The target is the autoproteolytic subunit of translesion error-prone DNA polymerase V from Cytophagales.

Target sequence: MTDTYKISLPLYTCPVMAGFPSPADDYVELELNLNEYLIQNPAATFCVRVKGNSMEGANIKAGDILLVDRSKPAVSGSVVVAVLEGEFTVKRLAWTEKGTYLIPEHPGYEPIYIPEDSEFQIWGVVTYTIHKQ

Starting antibody Fv, with heavy and light chains each numbered sequentially: VH: QITLKESGPTLVKPTQTLTLTCSFSGFSLSRSAGPVGWIRQPPGKALEWLALILPNGQTSHTTSLKTRLTISKDTSKNQVVLTMTNMDPVDTATYYCARNPPGITYSKKNEDIWGQGTTVTVSS VL: ELVLTQPPSVSAAPGQKVTISCSGSSSNVDSVFISWYQQLPGTAPKLLIYDNNKRPSGIPDRFSGSKSGTSATLGITGLQTGDEADYYCGTFLFSNFAVVFGGGTELTVL

The two are predicted to dock like this:
């Protein structure tokens, strides 16, 4: 079975209040296809499930699903999925005068310095976090 | 200097199982930031990717051969192993292992490295 | 599914420039990173270009890469007879962790 359904959902422009807002067309900002909205570069995008809590300060929690896009340029301040010395990790990238660091977003963890001779590879930039309530 | 070397039988009979080993020297496989893959090349023909193993142990295989291929790694022996079942004369090729196959290299430090290749002939 | 198409052969005289194309079949080549490999007769492939346009250490700058739209291009200037080889483009698809190679291009230096 190869049928593909495109599901479009209304995105409303006004705050949700007690009870439902009016569903009149003048409140719909756009029709939203989540795949098209979230996945700009399908060939370069993959998902990872988060383990651990080192990124909780960036609202990334254990069990979350991250969308990761290899085609987006990583810059200082990007949240990246990387492999460091054989292990996948999710951290904030920092390029400083002293070199490259991977920064956890949790006070119980220390920044990780990346020596120039280390086995380090950025696999992509995190674009979205999917958090189930 | 980091090198990869393929080893295994050079002659295999039809229906037998081929096992090829990729041995790493000058580098610990457990520390690799990139995947390791197997690529083959039949005489006079194009490169054909076979299988890949990621640093975290996940694997992928070319669709047409996925039921015949197994790729694994043994970090204690510093080796990646490819197994291919039910060999046929059309599988005659030079088999290469490579670190960081195309399209995933982000750092200049993690350039692709290929073994020299091993030629496997499948014949009665 | 991505297929990378290369011309089967190209030729040019010593000292001249040649380009080799690598065209995507249907998907977002503009969202993938293209590598180029040189394969001299009887040898393993050697990386010439990674991340579309970057050269590894030891590769002379007469080799260049570019990518535009659904196509990538390897450029070789100042052709030498030692450049006679097969050239492959390749990439990695993160959607299924698959490697894709082009069919290869045989370069003849006349």
């Amino acid at each position: 079975m190869t049928d593909t359904y495109k599901i479009s959902l209304p995105l409303y422009t006004c705050p949700v209040m007690a009870g439902f807002p009016s569903p009149a067309d003048d409140y719909v900002e756009l029709e939203l296809n989540l795949n098209e909205y979230l996945i700009q570069n399908p060939a370069a995008t993959f998902c990872v499930r988060v383990k651990g809590n080192s990124m909780e300060g960036a609202n990334i929690k254990a069990g979350d699903i991250l969308l990761v896009d290899r085609s987006k340029p990583a810059v200082s301040g990007s949240v990246v999925v990387a492999v460091l010395e054989g292990e996948f990790t999710v951290k904030r990238l920092a390029w400083t005068e002293k070199g490259t660091y991977l920064i956890p977003e949790h006070p119980g963890y220390e920044p990780i310095y990346i020596p120039e001779d280390s086995e380090f590879q950025i696999w992509g930039v995190v674009t979205y976090t999917i958090h189930k309530q | 200097q980091i090198t990869l070397k393929e080893s295994g039988p050079t002659l295999v009979k039809p229906t037998q199982t081929l096992t090829l080993t990729c041995s790493f020297s000058g580098f610990s496989l457990s520390r690799s930031a990139g995947p390791v893959g197997w690529i083959r090349q039949p005489p006079g023909k194009a490169l054909e990717w076979l299988a890949l193993i990621l640093p975290n142990g996940q694997t992928s295989h070319t669709t047409s051969l996925k039921t015949r291929l197994t790729i694994s790694k043994d970090t204690s022996k510093n080796q990646v192993v490819l197994t291919m079942t039910n060999m046929d004369p059309v599988d005659t090729a030079t088999y290469y292992c490579a670190r960081n196959p195309p399209g995933i290299t982000y750092s200049k430090k993690n350039e692709d490295i290929w073994g020299q290749g091993t030629t496997v002939t499948v014949s009665s | 599914e991505l297929v990378l198409t290369q011309p089967p052969s190209v030729s040019a005289a010593p000292g001249q420039k040649v380009t080799i194309s690598c065209s995507g079949s249907s998907s977002n080549v503009d969202s993938v990173f293209i590598s180029w490999y040189q394969q001299l007769p009887g040898t393993a492939p050697k990386l010439l270009i990674y991340d579309n346009n970057k050269r590894p250490s030891g590769i002379p700058d007469r080799f260049s890469g570019s990518k535009s739209g659904t196509s990538a291009t390897l450029g070789i200037t100042g052709l030498q007879t030692g450049d006679e080889a097969d050239y492959y483009c390749g990439t990695f698809l993160f959607s299924n962790f698959a490697v894709v190679f082009g069919g290869g291009t045989e370069l003849t230096v006349l």

All structures and binding outcomes here are computed predictions rather than measurements.

The first design carries heavy Pro55Thr, replacing a proline that rests against target Val83, Phe88 and Trp123. The mutation is expected to weaken the complex greatly relative to the starting design, which remains the baseline. No reliable pose emerges, but a polar threonine probably suits this hydrophobic patch poorly.

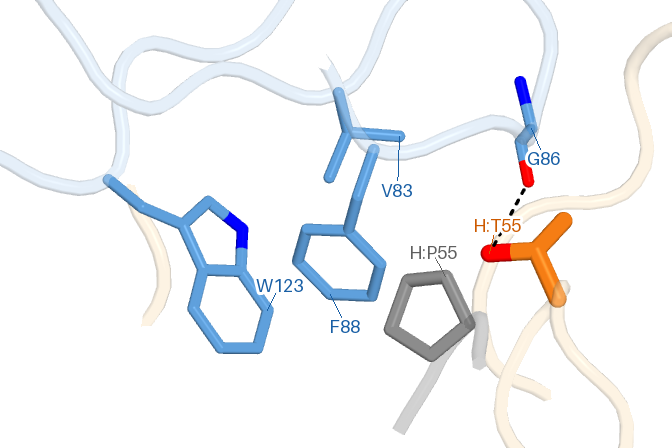
Heavy Pro55Thr near target Val83, Phe88 and Trp123, with the old side chain gray, the new one orange and target residues blue. Here and below, any dashes link polar atoms that lie close in one sampled model; the description keeps to bonds found in a majority of the models.

Heavy Ser30Thr modifies a residue that only grazes target Glu85 and Gly86. Predicted affinity holds about steady, and the baseline stands. Threonine is just as peripheral, so its extra methyl group apparently adds little.

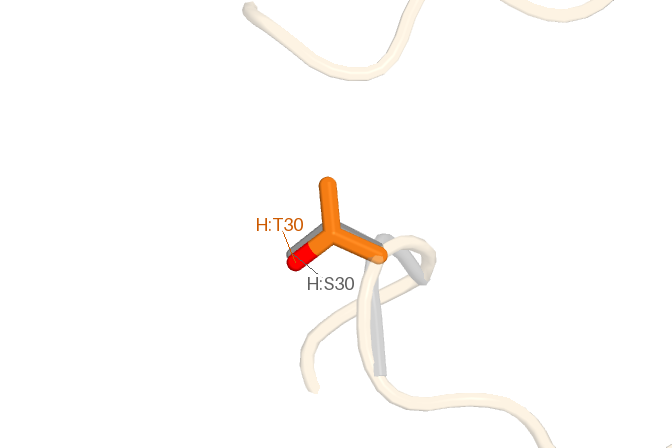
Heavy Ser30Thr, with no target residue near enough to draw.

Heavy Pro55Met revisits the proline on target Val83, Phe88 and Trp123, while light Ser31Met replaces a serine touching target Asn41. With this pair, predicted affinity falls. The binder cannot be placed with confidence; either long side chain might crowd its site.

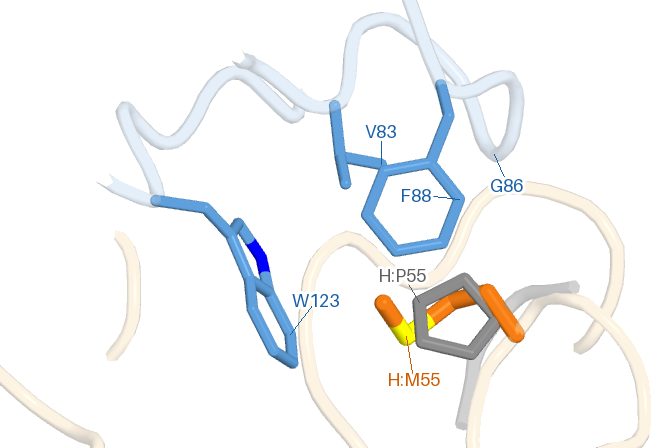
Heavy Pro55Met near target Val83, Phe88 and Trp123.

Heavy Thr105Lys alters a residue whose backbone hydrogen-bonds to target Arg70, and heavy Asp112Asn alters one with no stable target contact. Together they likely make a looser binder than the baseline. The pose is uncertain, so repulsion between lysine and target Arg70 is only a possibility.

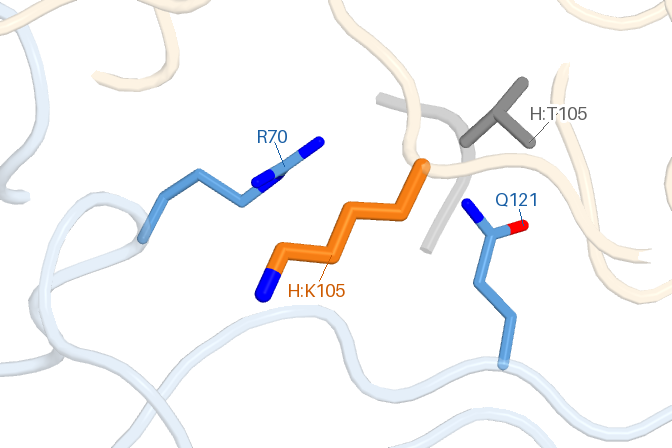
Heavy Thr105Lys near target Arg70 and Gln121.

Heavy Ala33Leu enlarges a residue nestled among target Val83, Glu119, Phe120 and Gln121, its backbone hydrogen-bonded to target Glu119 and Trp123. The mutation severely compromises predicted affinity. No dependable pose is found, plausibly because the site has no room for leucine.

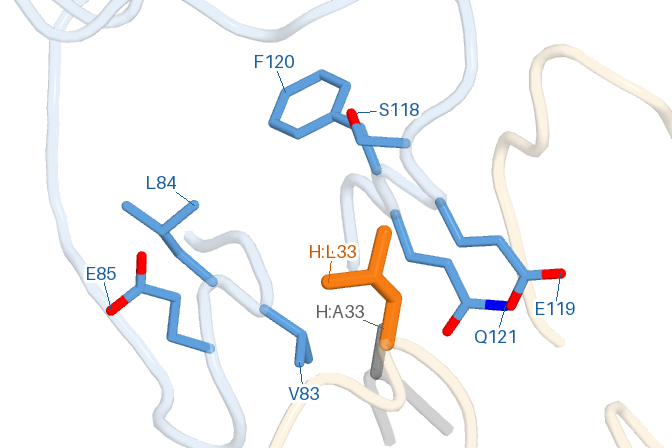
Heavy Ala33Leu among target Val83, Glu119, Phe120 and Gln121.

The binder is next changed by heavy Phe27Gln and heavy Pro35Glu, at residues lying against target Glu119 and Trp123, respectively. What follows is a predicted impairment of binding, with no trustworthy pose. Both mutations make a nonpolar contact residue polar, and either could be responsible.

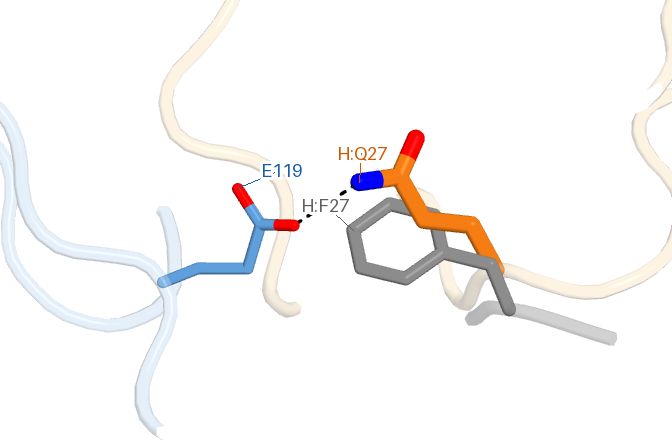
Heavy Phe27Gln beside target Glu119.

Heavy Pro101Leu replaces a CDR-H3 proline that has no persistent target contact. It is expected to strengthen the complex, and this design becomes the baseline. Leucine makes no lasting contact either, but light Phe97 now meets target Trp123, while heavy Ala33 loses its hydrogen bond to target Glu119. The benefit may be indirect, with the loop free to settle differently without proline.

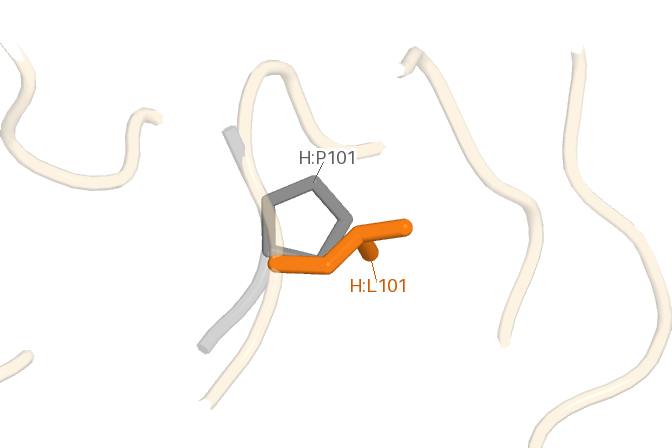
Heavy Pro101Leu, with no target residue within drawing range.

Light Ser95Asn modifies a CDR-L3 serine that touches target Ala43 and shares a backbone hydrogen bond with it. Predicted affinity rises, and the mutation joins the baseline. Asparagine lacks that bond but lies against both target Pro42 and Ala43, suggesting a better fit to this helical segment.

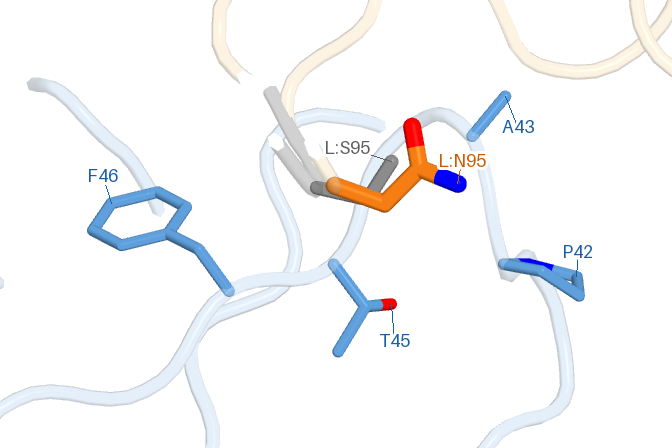
Light Ser95Asn near target Pro42, Ala43, Thr45 and Phe46.

Heavy Ala33Pro replaces the alanine enclosed by target Val83, Glu119, Phe120 and Gln121. With this mutation, computed affinity falls. The backbone hydrogen bond to target Trp123 survives, but the packing disappears, as does the salt bridge from heavy Arg99 to target Glu119. Like leucine, proline seems unable to sit where alanine does.

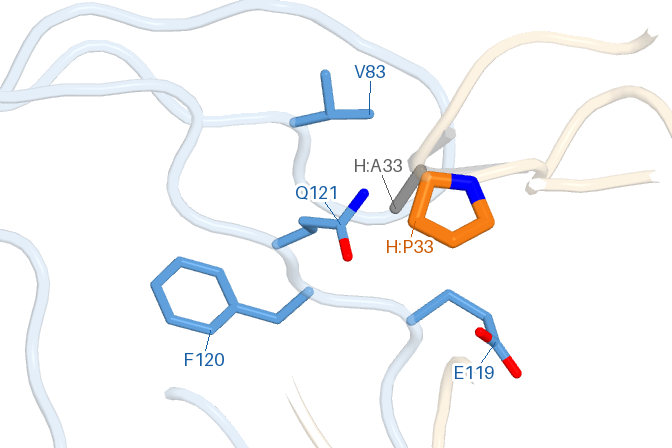
Heavy Ala33Pro with target Val83, Glu119, Phe120 and Gln121.

Heavy Ile104Glu changes a residue that leans on target Trp123 and hydrogen-bonds through its backbone to target Gln121. The binder is likely neither tighter nor looser, and the baseline keeps isoleucine. Glutamate only brushes target Arg70 and Gln121, but heavy Thr105 now contacts target Trp123, perhaps compensating.

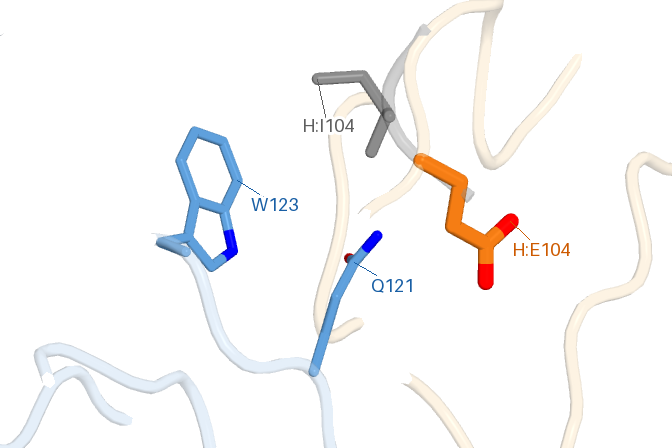
Heavy Ile104Glu near target Gln121 and Trp123.

Heavy Arg31Tyr comes together with light Phe94Trp. The arginine forms a salt bridge with target Glu85, touches target Glu119 and bonds backbone to backbone with target Gly86. The phenylalanine bonds likewise to target Ala43 and sits against target Ala44, Phe46, Arg70 and Trp123. The pair compromises predicted affinity. Tryptophan preserves its position's contacts, and heavy Pro55 regains contact with target Trp123. Tyrosine keeps the backbone bond and touches target Glu85 but cannot pair with its charge, a plausible cause that this double mutation does not isolate.

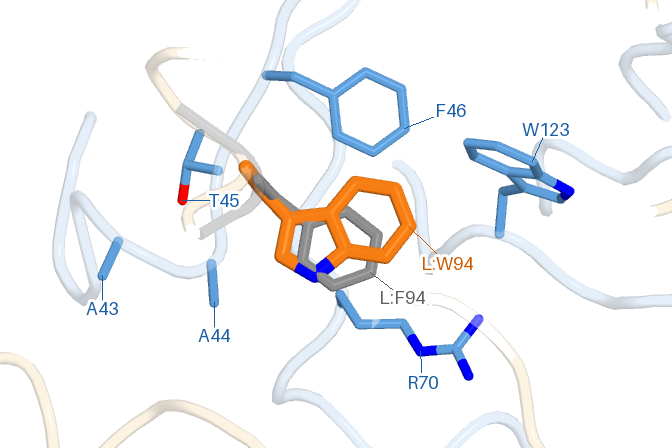
Light Phe94Trp among target Ala43, Ala44, Phe46, Arg70 and Trp123.

The binder is changed by light Asn95Ile, where asparagine spans target Pro42 and Ala43. A large predicted impairment follows. Isoleucine retains only the proline contact, so its branched, nonpolar shape probably fits this helix less well than serine or asparagine does.

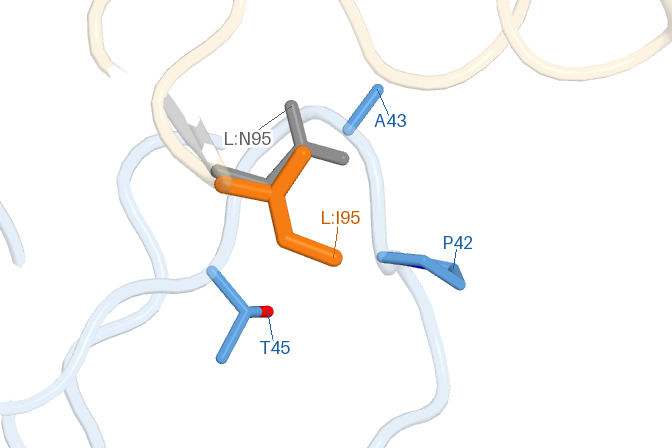
Light Asn95Ile near target Pro42, Ala43 and Thr45.

Heavy Tyr106Leu and heavy Asn110Asp replace residues that hydrogen-bond to the backbone of target Phe120; the tyrosine also rests on that residue and target Gln121. The pair is expected to leave the complex about as stable, and is not kept. Leucine meets target Arg70, aspartate lies near the like-charged target Glu119, and heavy Ala33 loses its packing on that glutamate. These contacts do not explain why the cost is negligible.

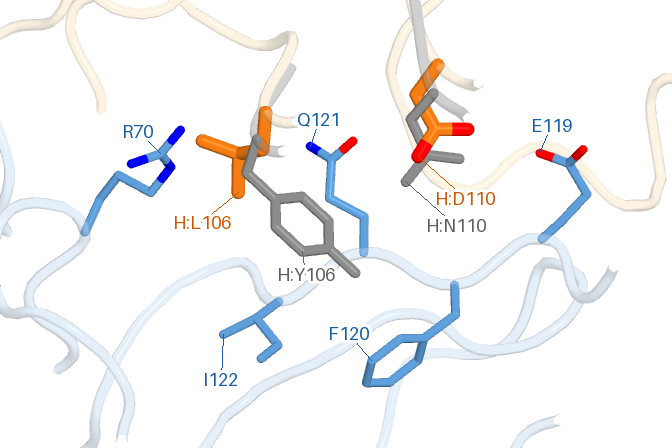
Heavy Tyr106Leu and Asn110Asp with target Arg70, Glu119, Phe120 and Gln121.

Heavy Asn100Leu and heavy Tyr106Ile modify an asparagine that skims target Gln121 and the same tyrosine on target Phe120 and Gln121. Predicted affinity rises sharply, and both enter the baseline. Leucine has no settled target contact, whereas isoleucine lodges against target Trp95, Thr100 and Phe120. Heavy Leu101 now reaches target Gln121, and heavy Pro102 meets target Trp123 while its backbone hydrogen-bonds to target Arg70. CDR-H3 appears to reseat with better hydrophobic packing, although neither mutation can be credited alone.

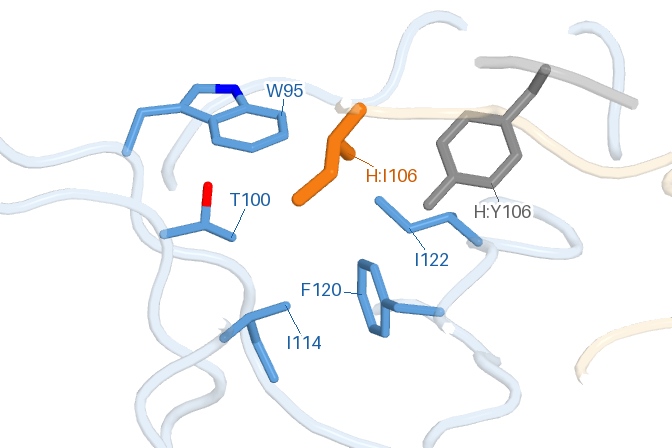
Heavy Tyr106Ile near target Trp95, Thr100 and Phe120, with the old binder laid onto the new pose.

Heavy Asn56Tyr enlarges a CDR-H2 residue touching target Phe88. With it, modelled affinity falls. Tyrosine keeps that contact and hydrogen-bonds to target Lys51, and heavy Arg31 gains packing on target Glu85. However, heavy Ile106 loses contact with target Thr100, so the local gain may disturb the fit elsewhere.

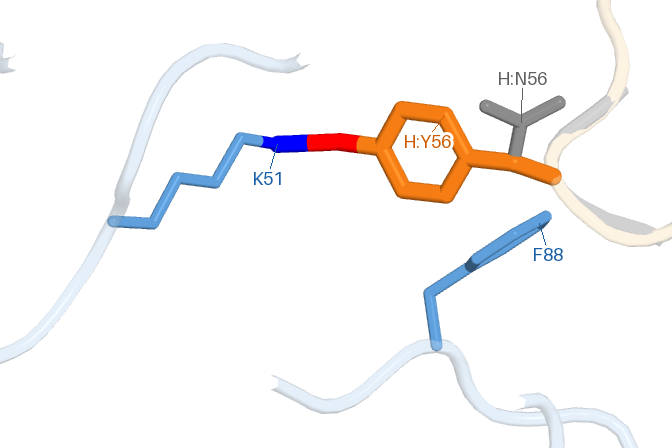
Heavy Asn56Tyr beside target Lys51 and Phe88.

Heavy Gly103Tyr adds a side chain where the backbone hydrogen-bonds to target Arg70 and Gln121. It likely makes a far looser binder than the baseline. Tyrosine contacts target Arg70, Ile122 and Trp123, but the backbone bond to that arginine is lost, along with the bond from heavy Thr105 to target Gln121. Glycine probably permits a loop geometry that added packing cannot replace.

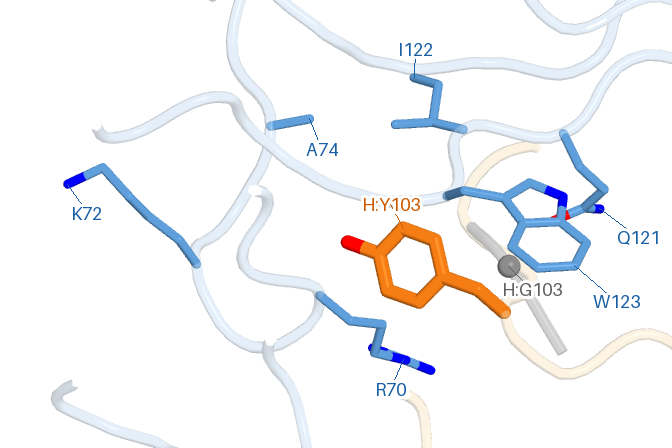
Heavy Gly103Tyr near target Arg70, Gln121, Ile122 and Trp123.

The best design overall combines heavy Asn100Leu, Pro101Leu and Tyr106Ile with light Ser95Asn. It has a confidently modelled interface and is predicted to bind far better than the start.

Final sequence: VH: QITLKESGPTLVKPTQTLTLTCSFSGFSLSRSAGPVGWIRQPPGKALEWLALILPNGQTSHTTSLKTRLTISKDTSKNQVVLTMTNMDPVDTATYYCARLLPGITISKKNEDIWGQGTTVTVSS VL: ELVLTQPPSVSAAPGQKVTISCSGSSSNVDSVFISWYQQLPGTAPKLLIYDNNKRPSGIPDRFSGSKSGTSATLGITGLQTGDEADYYCGTFLFNNFAVVFGGGTELTVL

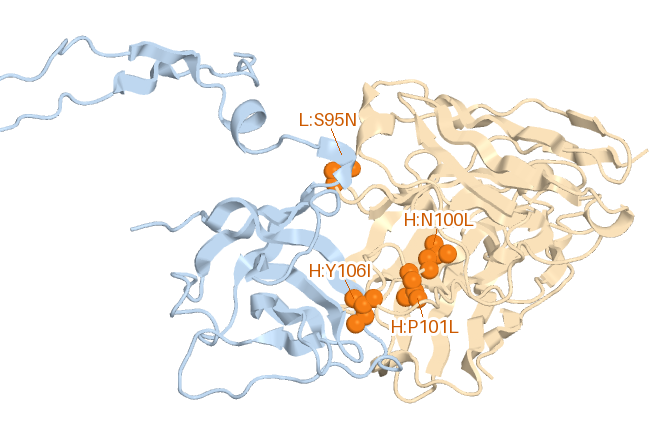
The final complex, with the target pale blue, the binder pale orange and side chains that differ from the start as orange spheres.

The predictions favor a binder that covers the target's strands with closely fitting nonpolar side chains: a small heavy Ala33 beside target Val83 and Phe120, heavy Pro55 on target Phe88, and heavy Pro35, Leu54 and Pro102 with light Phe94 around target Trp123. In CDR-H3 they favor heavy Leu100 and Leu101 together with Ile106, which reaches target Trp95, and a glycine at heavy 103 for backbone hydrogen bonding. At light 95, asparagine suits the target's helix best of the residues tried. Complementary charges complete the modelled interface, pairing heavy Arg31 with target Glu85, heavy Arg99 with target Glu119, and light Asp51 with target Arg70.

The predictions disfavor added bulk at heavy 33, 56 and 103, replacement of heavy Pro55, and isoleucine at light 95. New contacts appear to help only when the surrounding loops still fit the target.